# Shaping a minibinder against a Psychromonas peroxiredoxin

The binder covers a patch of a peroxiredoxin family protein from Psychromonas where helices meet a strand and neighboring loops. Leucines and an isoleucine make part of this surface oily, while aspartates and a glutamate add negative charge.

Target sequence: MMIKYINADHLQDLMEAKKTCILNIVAAWCTDCTEQAKNVHSFAHSFTEKGISVFQINVQDEKNLFISPLHQQLTCLFGGHGFPRTILIKQGKIVDADNIEVISKKQLAQLADKFKKQLNLD

Starting minibinder, 70 residues: QRERERAERERFARWAERQADFLLRRALRDPISLRQFRFLYRLYKASGAPRLAAMIREVARKNGIDAEEQ

Folding the sequences together gives this model.
Amino acid sequence: MMIKYINADHLQDLMEAKKTCILNIVAAWCTDCTEQAKNVHSFAHSFTEKGISVFQINVQDEKNLFISPLHQQLTCLFGGHGFPRTILIKQGKIVDADNIEVISKKQLAQLADKFKKQLNLD
Amino acid sequence: QRERERAERERFARWAERQADFLLRRALRDPISLRQFRFLYRLYKASGAPRLAAMIREVARKNGIDAEEQ
Repeated sequence: MMIKYINADHLQDLMEAKKTCILNIVAAWCTDCTEQAKNVHSFAHSFTEKGISVFQINVQDEKNLFISPLHQQLTCLFGGHGFPRTILIKQGKIVDADNIEVISKKQLAQLADKFKKQLNLD
Repeated sequence: QRERERAERERFARWAERQADFLLRRALRDPISLRQFRFLYRLYKASGAPRLAAMIREVARKNGIDAEEQ
């Protein structure tokens, strides 16, 4: 998989640098995340061609066990439930964090169109 | 160690404040859902920034949301 994993500290660095990127919050135990992984590369590729990185953050290796307190805080902030969660960050701001369990190729294509509109990439 | 932990908490709070400020200002212009408001409210609480309190109440009012139930 060509999608880079980052951690919560790196996310904060990117946002402080006012980067535009897409963030996918996942859990290693999550079967929906494993299924999404089959389709997420083509989703990521369409943004990478436009200079927009797609990153993943794994927050749990085992169900209900966060890899750190900071990853727990981040996850709880977004509402705690629902992996994978796909988030649009524009110039260091969370502009859309309400995309939960977008898994299939068709659903990801629809999400890509939505994000491109929000980024004015027409 | 204590200084590192304080710095980490302050960094997270300042990050949450920046996100809350942005989303609140957008929500003053465009209607939001209850789910979006709940996310905003969590950011506001994590920020510890009382300066945002008036905006939270105004956004809740504009969207027919009872902020006290969040």

All structures here are computed, and every verdict on binding is a prediction from a modeled interface, with nothing measured. Each round makes several replacements in the incumbent, the best design so far, so explanations are inferences and rarely single out one change.

## The acidic edge and the patch around Ile94

Round 1. In the binder's first helix, Glu8 lies near the target's like-charged Asp9, Arg11 touches Gln12 and forms salt bridges with Asp13 and Glu16, and Arg26 hydrogen-bonds to the Val95 backbone. In its second helix, Phe39 rests against the target's Leu77, Phe78, Ile94 and Ala97. Is E8R/R11M/R26N/F39Q worth pursuing for binding?

Result: No, predicted binding is far worse, and no reliable pose emerges. Losing salt bridges while putting a polar amide on an oily patch may outweigh any relief of charge repulsion.

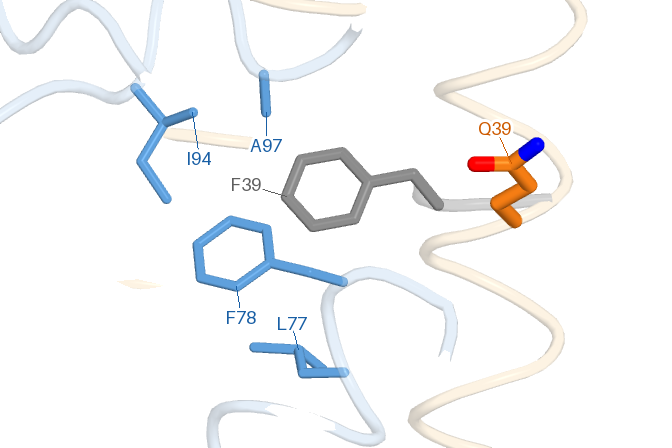
F39Q overlaid on the earlier pose near target Leu77, Phe78, Ile94 and Ala97, with the old side chain gray, the new one orange and target residues blue. Here and below, any dashes link polar atoms that lie close in one sampled model; the text counts only contacts that most of the models share.

Round 2. E8R/R11P/R18Y/F39N revisits three of those sites and adds binder Arg18, which grazes the target's Glu16 and Lys93. Would a colleague be right to expect poorer binding?

Result: Yes, the prediction is far worse, again without a dependable placement. Proline tends to disrupt a helix, and asparagine is a poor partner for the hydrocarbon around position 39.

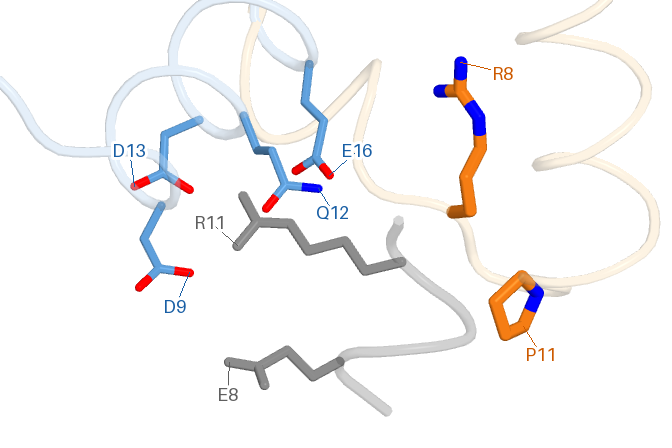
R11P and E8R overlaid on the earlier pose beside target Asp9, Gln12, Asp13 and Glu16.

Round 3. Binder Arg9 has no steady partner, Leu23 only brushes the target's Ile94, and Phe39 covers the oily patch. Is binding enhanced by R9L/L23A/F39V?

Result: Yes, it is predicted to be enhanced, and this design becomes the incumbent. The pose shifts: Leu9 meets the target's Pro69, Val39 touches Ile94, and Ala23 makes no steady contact. Binder Glu5 and Glu8 gain contacts with Pro69 and Leu70, respectively, while Trp15 leaves Leu74 and Ile94. A new hydrophobic contact and a smaller, still nonpolar residue at 39 may let the helices settle better.

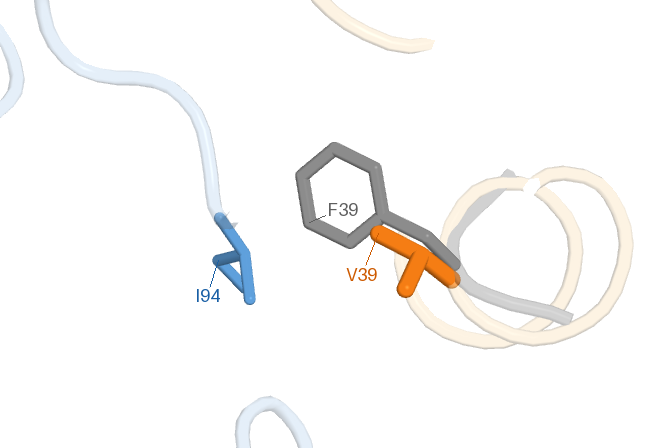
F39V beside target Ile94, with the old binder laid onto the new pose.

## The first helix and the surface around Pro69

Round 4. L9R/Q19R/A23L changes binder Leu9, which leans on the target's Pro69, along with Gln19 and Ala23, neither steadily in contact. Is this variant worth pursuing?

Result: No, modeled binding is far worse and the pose is uncertain. Undoing the leucine's contact with the proline ring is a plausible cost, though the other replacements may contribute.

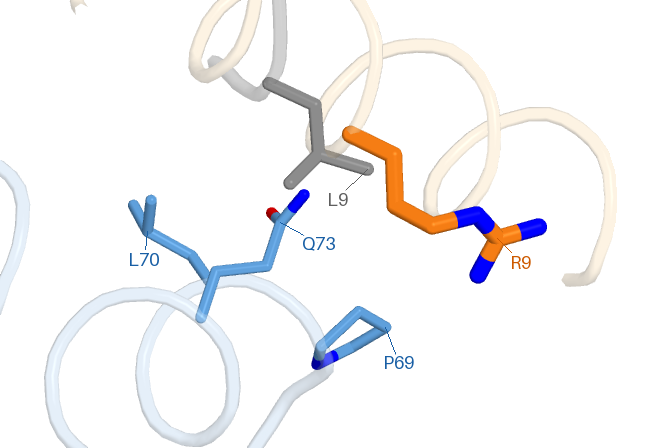
L9R near target Pro69, Leu70 and Gln73.

Round 5. Binder Arg11 pairs with the target's Asp13 and Glu16, and Phe12 lies against Leu70, Gln73, Leu74 and Leu77. On the second helix, Arg35 pairs with Asp98 and Val39 touches Ile94. Does R11W/F12M/R35K/V39L bind more poorly, as a colleague might suppose?

Result: No, predicted binding is comparable, and the incumbent stays. Trp11 lies against the target's Gln12 and Met15 and hydrogen-bonds to Glu16, perhaps compensating for the lost salt bridges. Binder Met12 keeps most of the ring's contacts, while Lys35 and Leu39 preserve their predecessors' chemistry and partners.

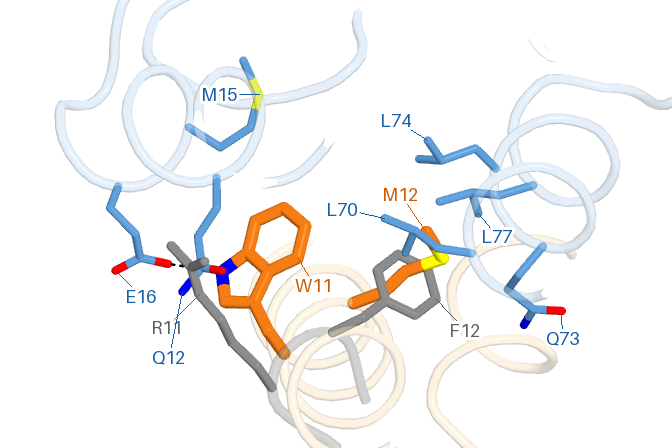
F12M and R11W among target Gln12, Met15, Glu16, Leu70, Gln73, Leu74 and Leu77.

Round 6. L9Y/R11I/R35Q/R42H alters the binder's contact with target Pro69, both of those paired arginines, and Arg42, which hydrogen-bonds to the target's Leu77 backbone and touches Gly79. Is binding enhanced?

Result: No, it is predicted to fall sharply, with no trustworthy pose. Isoleucine can supply neither arginine's charge nor tryptophan's hydrogen bond at position 11, but any of the four replacements could share the blame.

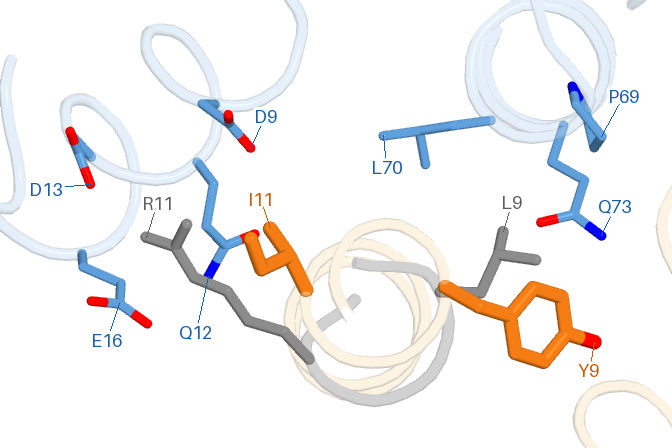
R11I and L9Y near target Asp9, Gln12, Asp13, Glu16, Pro69, Leu70 and Gln73.

Round 7. Binder Leu9 and Val39 touch the target's Pro69 and Ile94, while Ala54, in the third helix, has no steady contact. Is L9Q/V39E/A54P worth pursuing?

Result: No, computed binding is far worse. The pose moves, and none of the new residues holds a steady contact. Glutamate likely suits the oily Ile94 patch poorly, and proline may disturb the supporting helix.

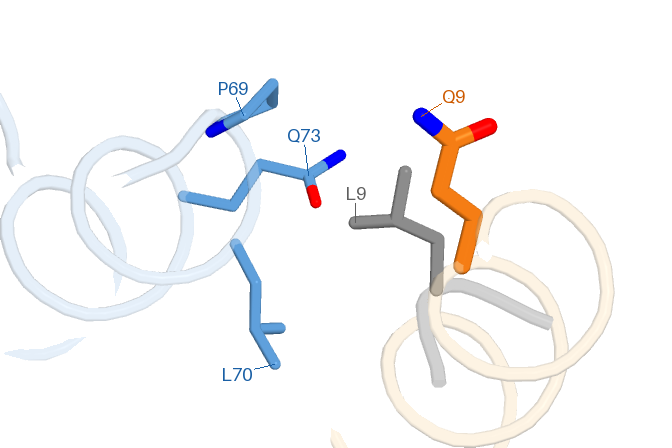
L9Q near target Pro69, Leu70 and Gln73.

## Both helices along Leu70 to Leu77

Round 8. Binder Phe12 spans the target's Leu70, Gln73, Leu74 and Leu77, Phe22 skims Lys93, Arg42 bonds to the Leu77 backbone, and Ala46 has no steady partner. Should a colleague expect F12L/F22E/R42N/A46V to weaken binding?

Result: No, predicted binding is stronger, making this the new incumbent. Binder Leu12 keeps Leu70, Gln73 and Leu74 and gains a backbone hydrogen bond with the target's Gln12. Asn42 touches Leu77, Val46 reaches Cys76 and Leu77, and Glu22 has no steady contact. Binder Arg38 also forms a salt bridge with Asp98. Trimming large side chains while enlarging position 46 may give a closer fit.

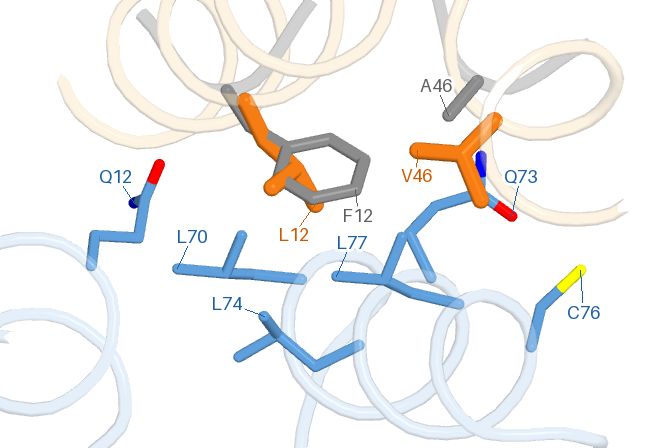
F12L and A46V with target Gln12, Leu70, Gln73, Leu74, Cys76 and Leu77.

Round 9. Binder Leu9 now touches the target's Pro69 and Leu70, Leu12 and Asn42 sit as just described, and Arg26 has no steady partner. Is binding enhanced by L9Q/L12F/R26E/N42R?

Result: No, the models show it diminished. Arg42 regains its backbone bond and Glu26 pairs with the target's Lys93, but Gln9 loses Leu70 and Arg11 loses its salt bridge to Glu16. Restoring bulk at 12 and 42 may spoil the fit, even as new polar contacts appear.

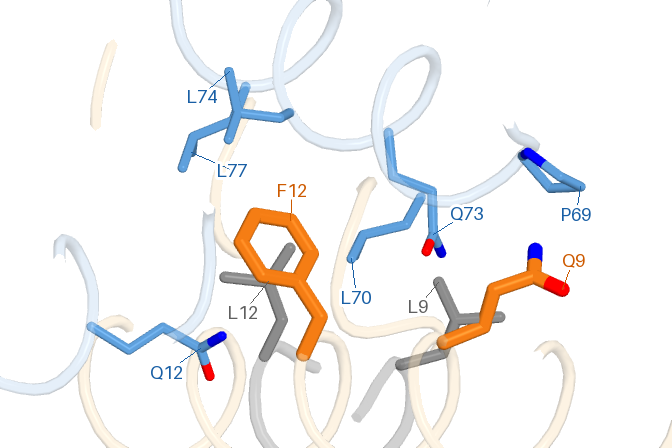
L12F and L9Q with target Gln12, Pro69, Leu70, Gln73, Leu74 and Leu77.

Round 10. E5H/R38H/L43D changes binder Glu5, which just reaches the target's Ser68 and Pro69, Arg38, paired with Asp98, and Leu43, which lies against Leu77. Is it worth pursuing?

Result: No, binding is predicted to be far worse, and the binder finds no convincing position. Pressing a charged aspartate against leucine is probably costly, and mostly neutral histidine is a weak substitute for arginine.

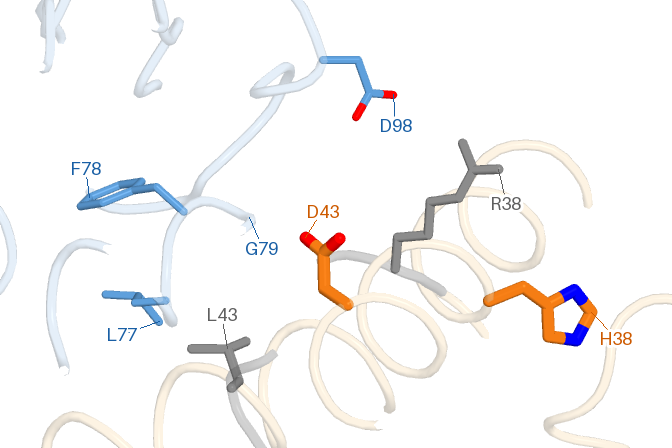
L43D and R38H overlaid on the earlier pose near target Leu77, Phe78, Gly79 and Asp98.

## The rims at Asp9 and Asp98 and the surface between

Round 11. Binder Arg4 forms a salt bridge with the target's Asp9, Glu8 sits near that same acid and touches Leu70, and Leu9 covers Pro69 and Leu70. Is a colleague right to expect poorer binding from R4Q/E8D/L9G?

Result: Yes, predicted binding is worse. Gln4 loses the salt bridge, Asp8 retains the repulsion, and Gly9 only grazes the target's Gln73. Glycine offers no side chain for packing and may also loosen the helix.

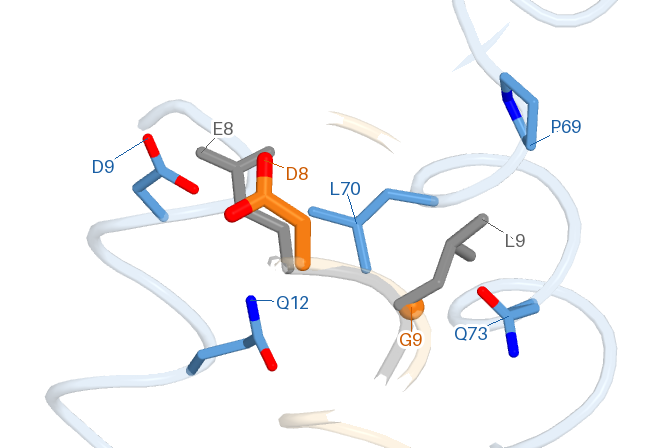
E8D and L9G near target Asp9, Gln12, Pro69, Leu70 and Gln73.

Round 12. Binder Glu5 is marginal and Arg29 has no steady contact, while Arg35 pairs with the target's Asp96 and Asp98, close to the like-charged Lys114. Is binding enhanced by E5D/R29A/R35Q?

Result: No, it is essentially unaltered in the prediction, so the incumbent stands. Gln35 hydrogen-bonds to Asp96 and touches Asp98, Asp5 and Ala29 have no steady partners, and Arg38 loses its salt bridge. Charge at 35 seems dispensable, perhaps because attraction to the acids is partly offset by Lys114.

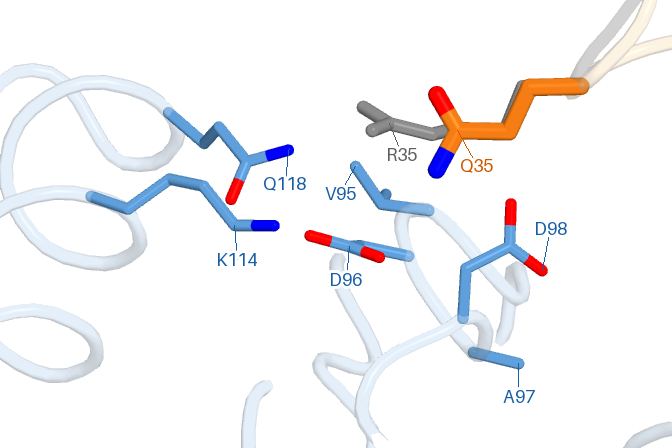
R35Q near target Val95, Asp96, Ala97, Asp98, Lys114 and Gln118.

Round 13. R4G/E5R/N42A replaces the binder's partner for target Asp9, its faint contact with Ser68 and Pro69, and the asparagine against Leu77. Is this worth pursuing?

Result: No, modeled binding is worse. Gly4 and Arg5 have no steady contacts, Ala42 still touches Leu77, and Arg38 again loses Asp98. Since round 12 tolerates that last change, the missing charge at 4 or reduced packing at 42 seems a likelier cause.

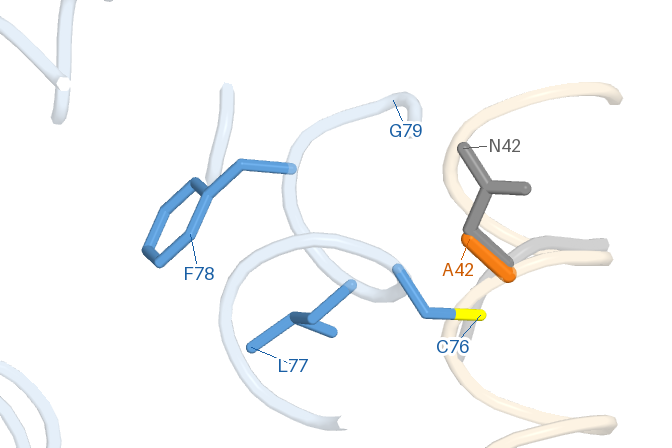
N42A beside target Cys76, Leu77, Phe78 and Gly79.

Round 14. Binder Arg4 and Arg38 pair with the target's Asp9 and Asp98, and Leu43 meets Leu77. Does R4G/R38Y/L43K bind more poorly, as a colleague suspects?

Result: Yes, the prediction is far worse, with no settled pose. Both salt-bridging arginines are gone, and a positive charge beside the target's Leu77 seems no more welcome than a negative one.

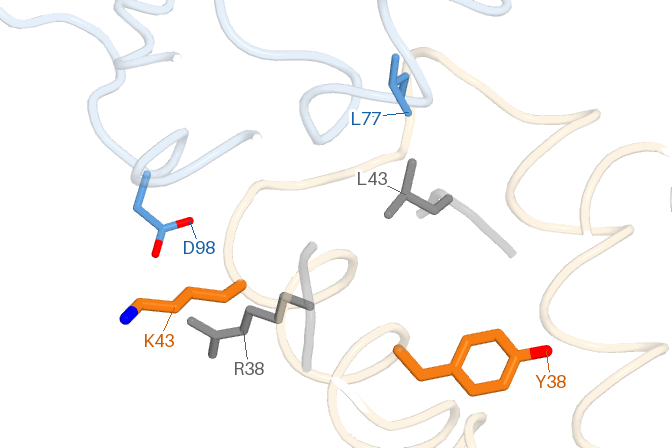
R38Y and L43K overlaid on the earlier pose near target Leu77 and Asp98.

Round 15. Binder Leu43 touches the target's Leu77, Lys45 touches Cys76, and Val46 touches both. Is binding enhanced by L43Y/K45F/V46A?

Result: No, it is predicted to drop steeply, and no credible pose remains. Aromatic rings may crowd this surface while alanine leaves a gap, which suggests that shape matters as well as oiliness.

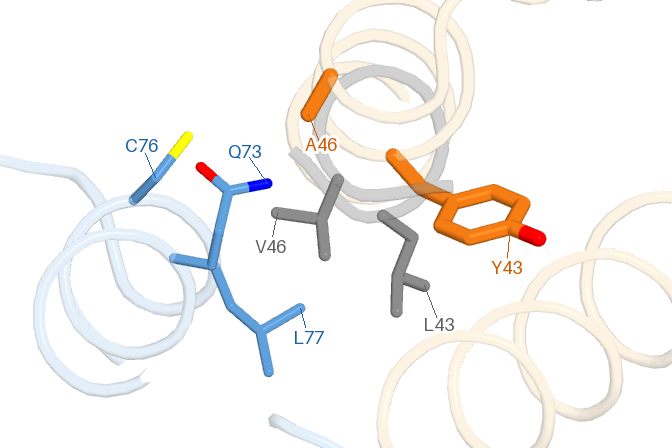
V46A and L43Y overlaid on the earlier pose near target Gln73, Cys76 and Leu77.

Round 16. R4K/L9Q/R26I/R35F changes the binder's partners for target Asp9, for Pro69 and Leu70, and for Asp96 and Asp98, plus the unengaged Arg26. Is it worth pursuing?

Result: Not for binding, which is predicted to be about the same. Lys4 only brushes Asp9 and Ile26 stays unengaged, but Gln9 touches Pro69, Leu70 and Gln73, and Phe35 lies along the target from Val95 to Asp98. Added packing may offset the lost salt bridges. Glutamine at 9 is therefore tolerable in some company.

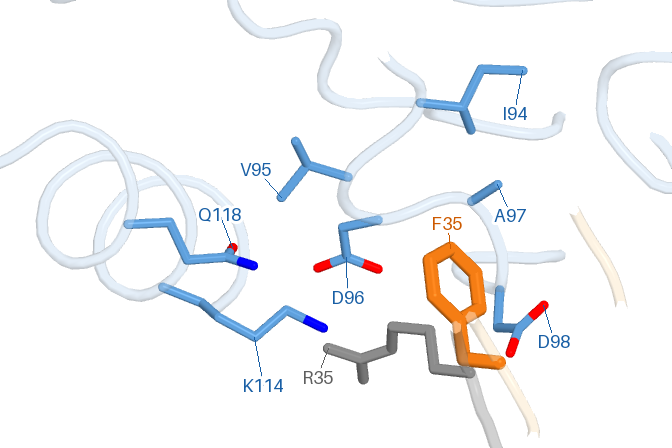
R35F beside target Ile94, Val95, Asp96, Ala97, Asp98, Lys114 and Gln118.

Round 17. Binder Glu5 skims the target's Ser68 and Pro69, Glu8 lies by Asp9 and Leu70, Arg38 pairs with Asp98, and Lys45 touches Cys76. Would a colleague be right that E5S/E8Y/R38I/K45Q binds more poorly?

Result: Yes, computed binding is far worse. Tyr8 touches Asp9 and Leu70 and makes a backbone hydrogen bond with the target's Gln12, while binder Leu12 loses its own. Ser5 and Ile38 lack steady contacts, and Gln45 hardly reaches Cys76. These changes do not clearly explain so large a drop.

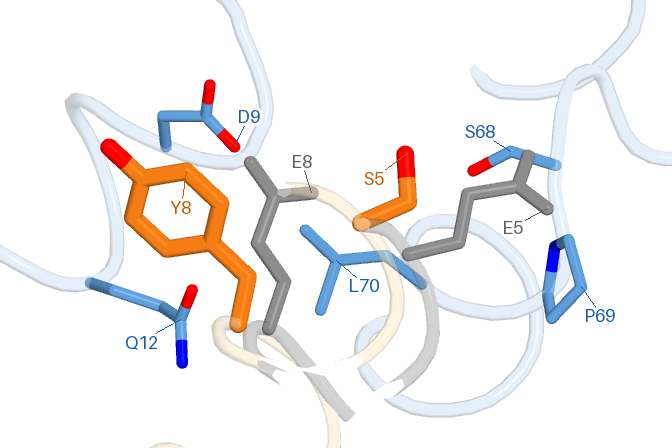
E8Y and E5S near target Asp9, Gln12, Ser68, Pro69 and Leu70.

## The whole interface

The best design is the round 8 incumbent, which carries R9L/L23A/F39V and F12L/F22E/R42N/A46V. It is predicted to bind far better than the starting design, with a confidently modeled interface.

Final sequence: QRERERAELERLARWAERQADEALRRALRDPISLRQFRVLYNLYKVSGAPRLAAMIREVARKNGIDAEEQ

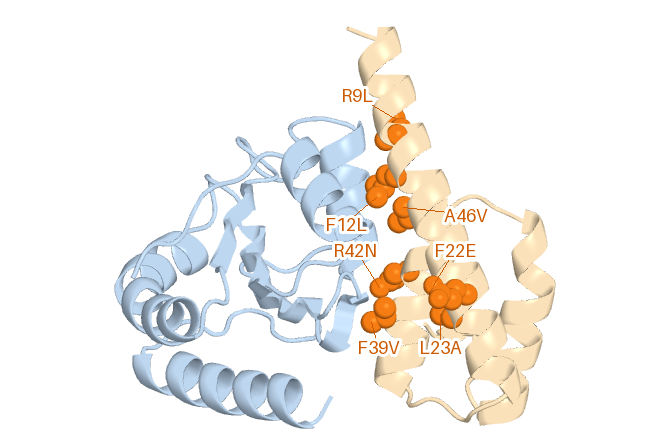
The final complex, with the target pale blue, the binder pale orange and side chains that differ from the start as orange spheres.

The predictions favor a center of modest nonpolar side chains. On the binder's first helix, Leu9 and Leu12 cover the target's Pro69, Leu70, Gln73 and Leu74, while Trp15, never replaced, meets Met15, Glu16 and Leu77. On the second, Val39 meets Ile94, and Leu43 and Val46 join a compact Asn42 around Leu77, with Lys45 beside Cys76. Methionine at 12 and leucine at 39 also appear acceptable.

At the acidic rims, the models favor binder Arg4 near Asp9, Arg11 near Asp13 and Glu16, and Arg38 near Asp98. Lysine at 4 and tryptophan at 11 are tolerated in combination with other changes. Every variant replacing Arg38 fares far worse, although its salt bridge alone does not explain why. Position 35 is more forgiving, accepting lysine, glutamine or phenylalanine in some designs.

The predictions disfavor polar or charged residues at 39, charge or an aromatic ring at 43, and proline or glycine within the helices. No variant that replaces Glu8 improves on the incumbent, despite its like-charged neighbor on the target. Because the replacements come in groups, these preferences describe combinations more securely than single residues.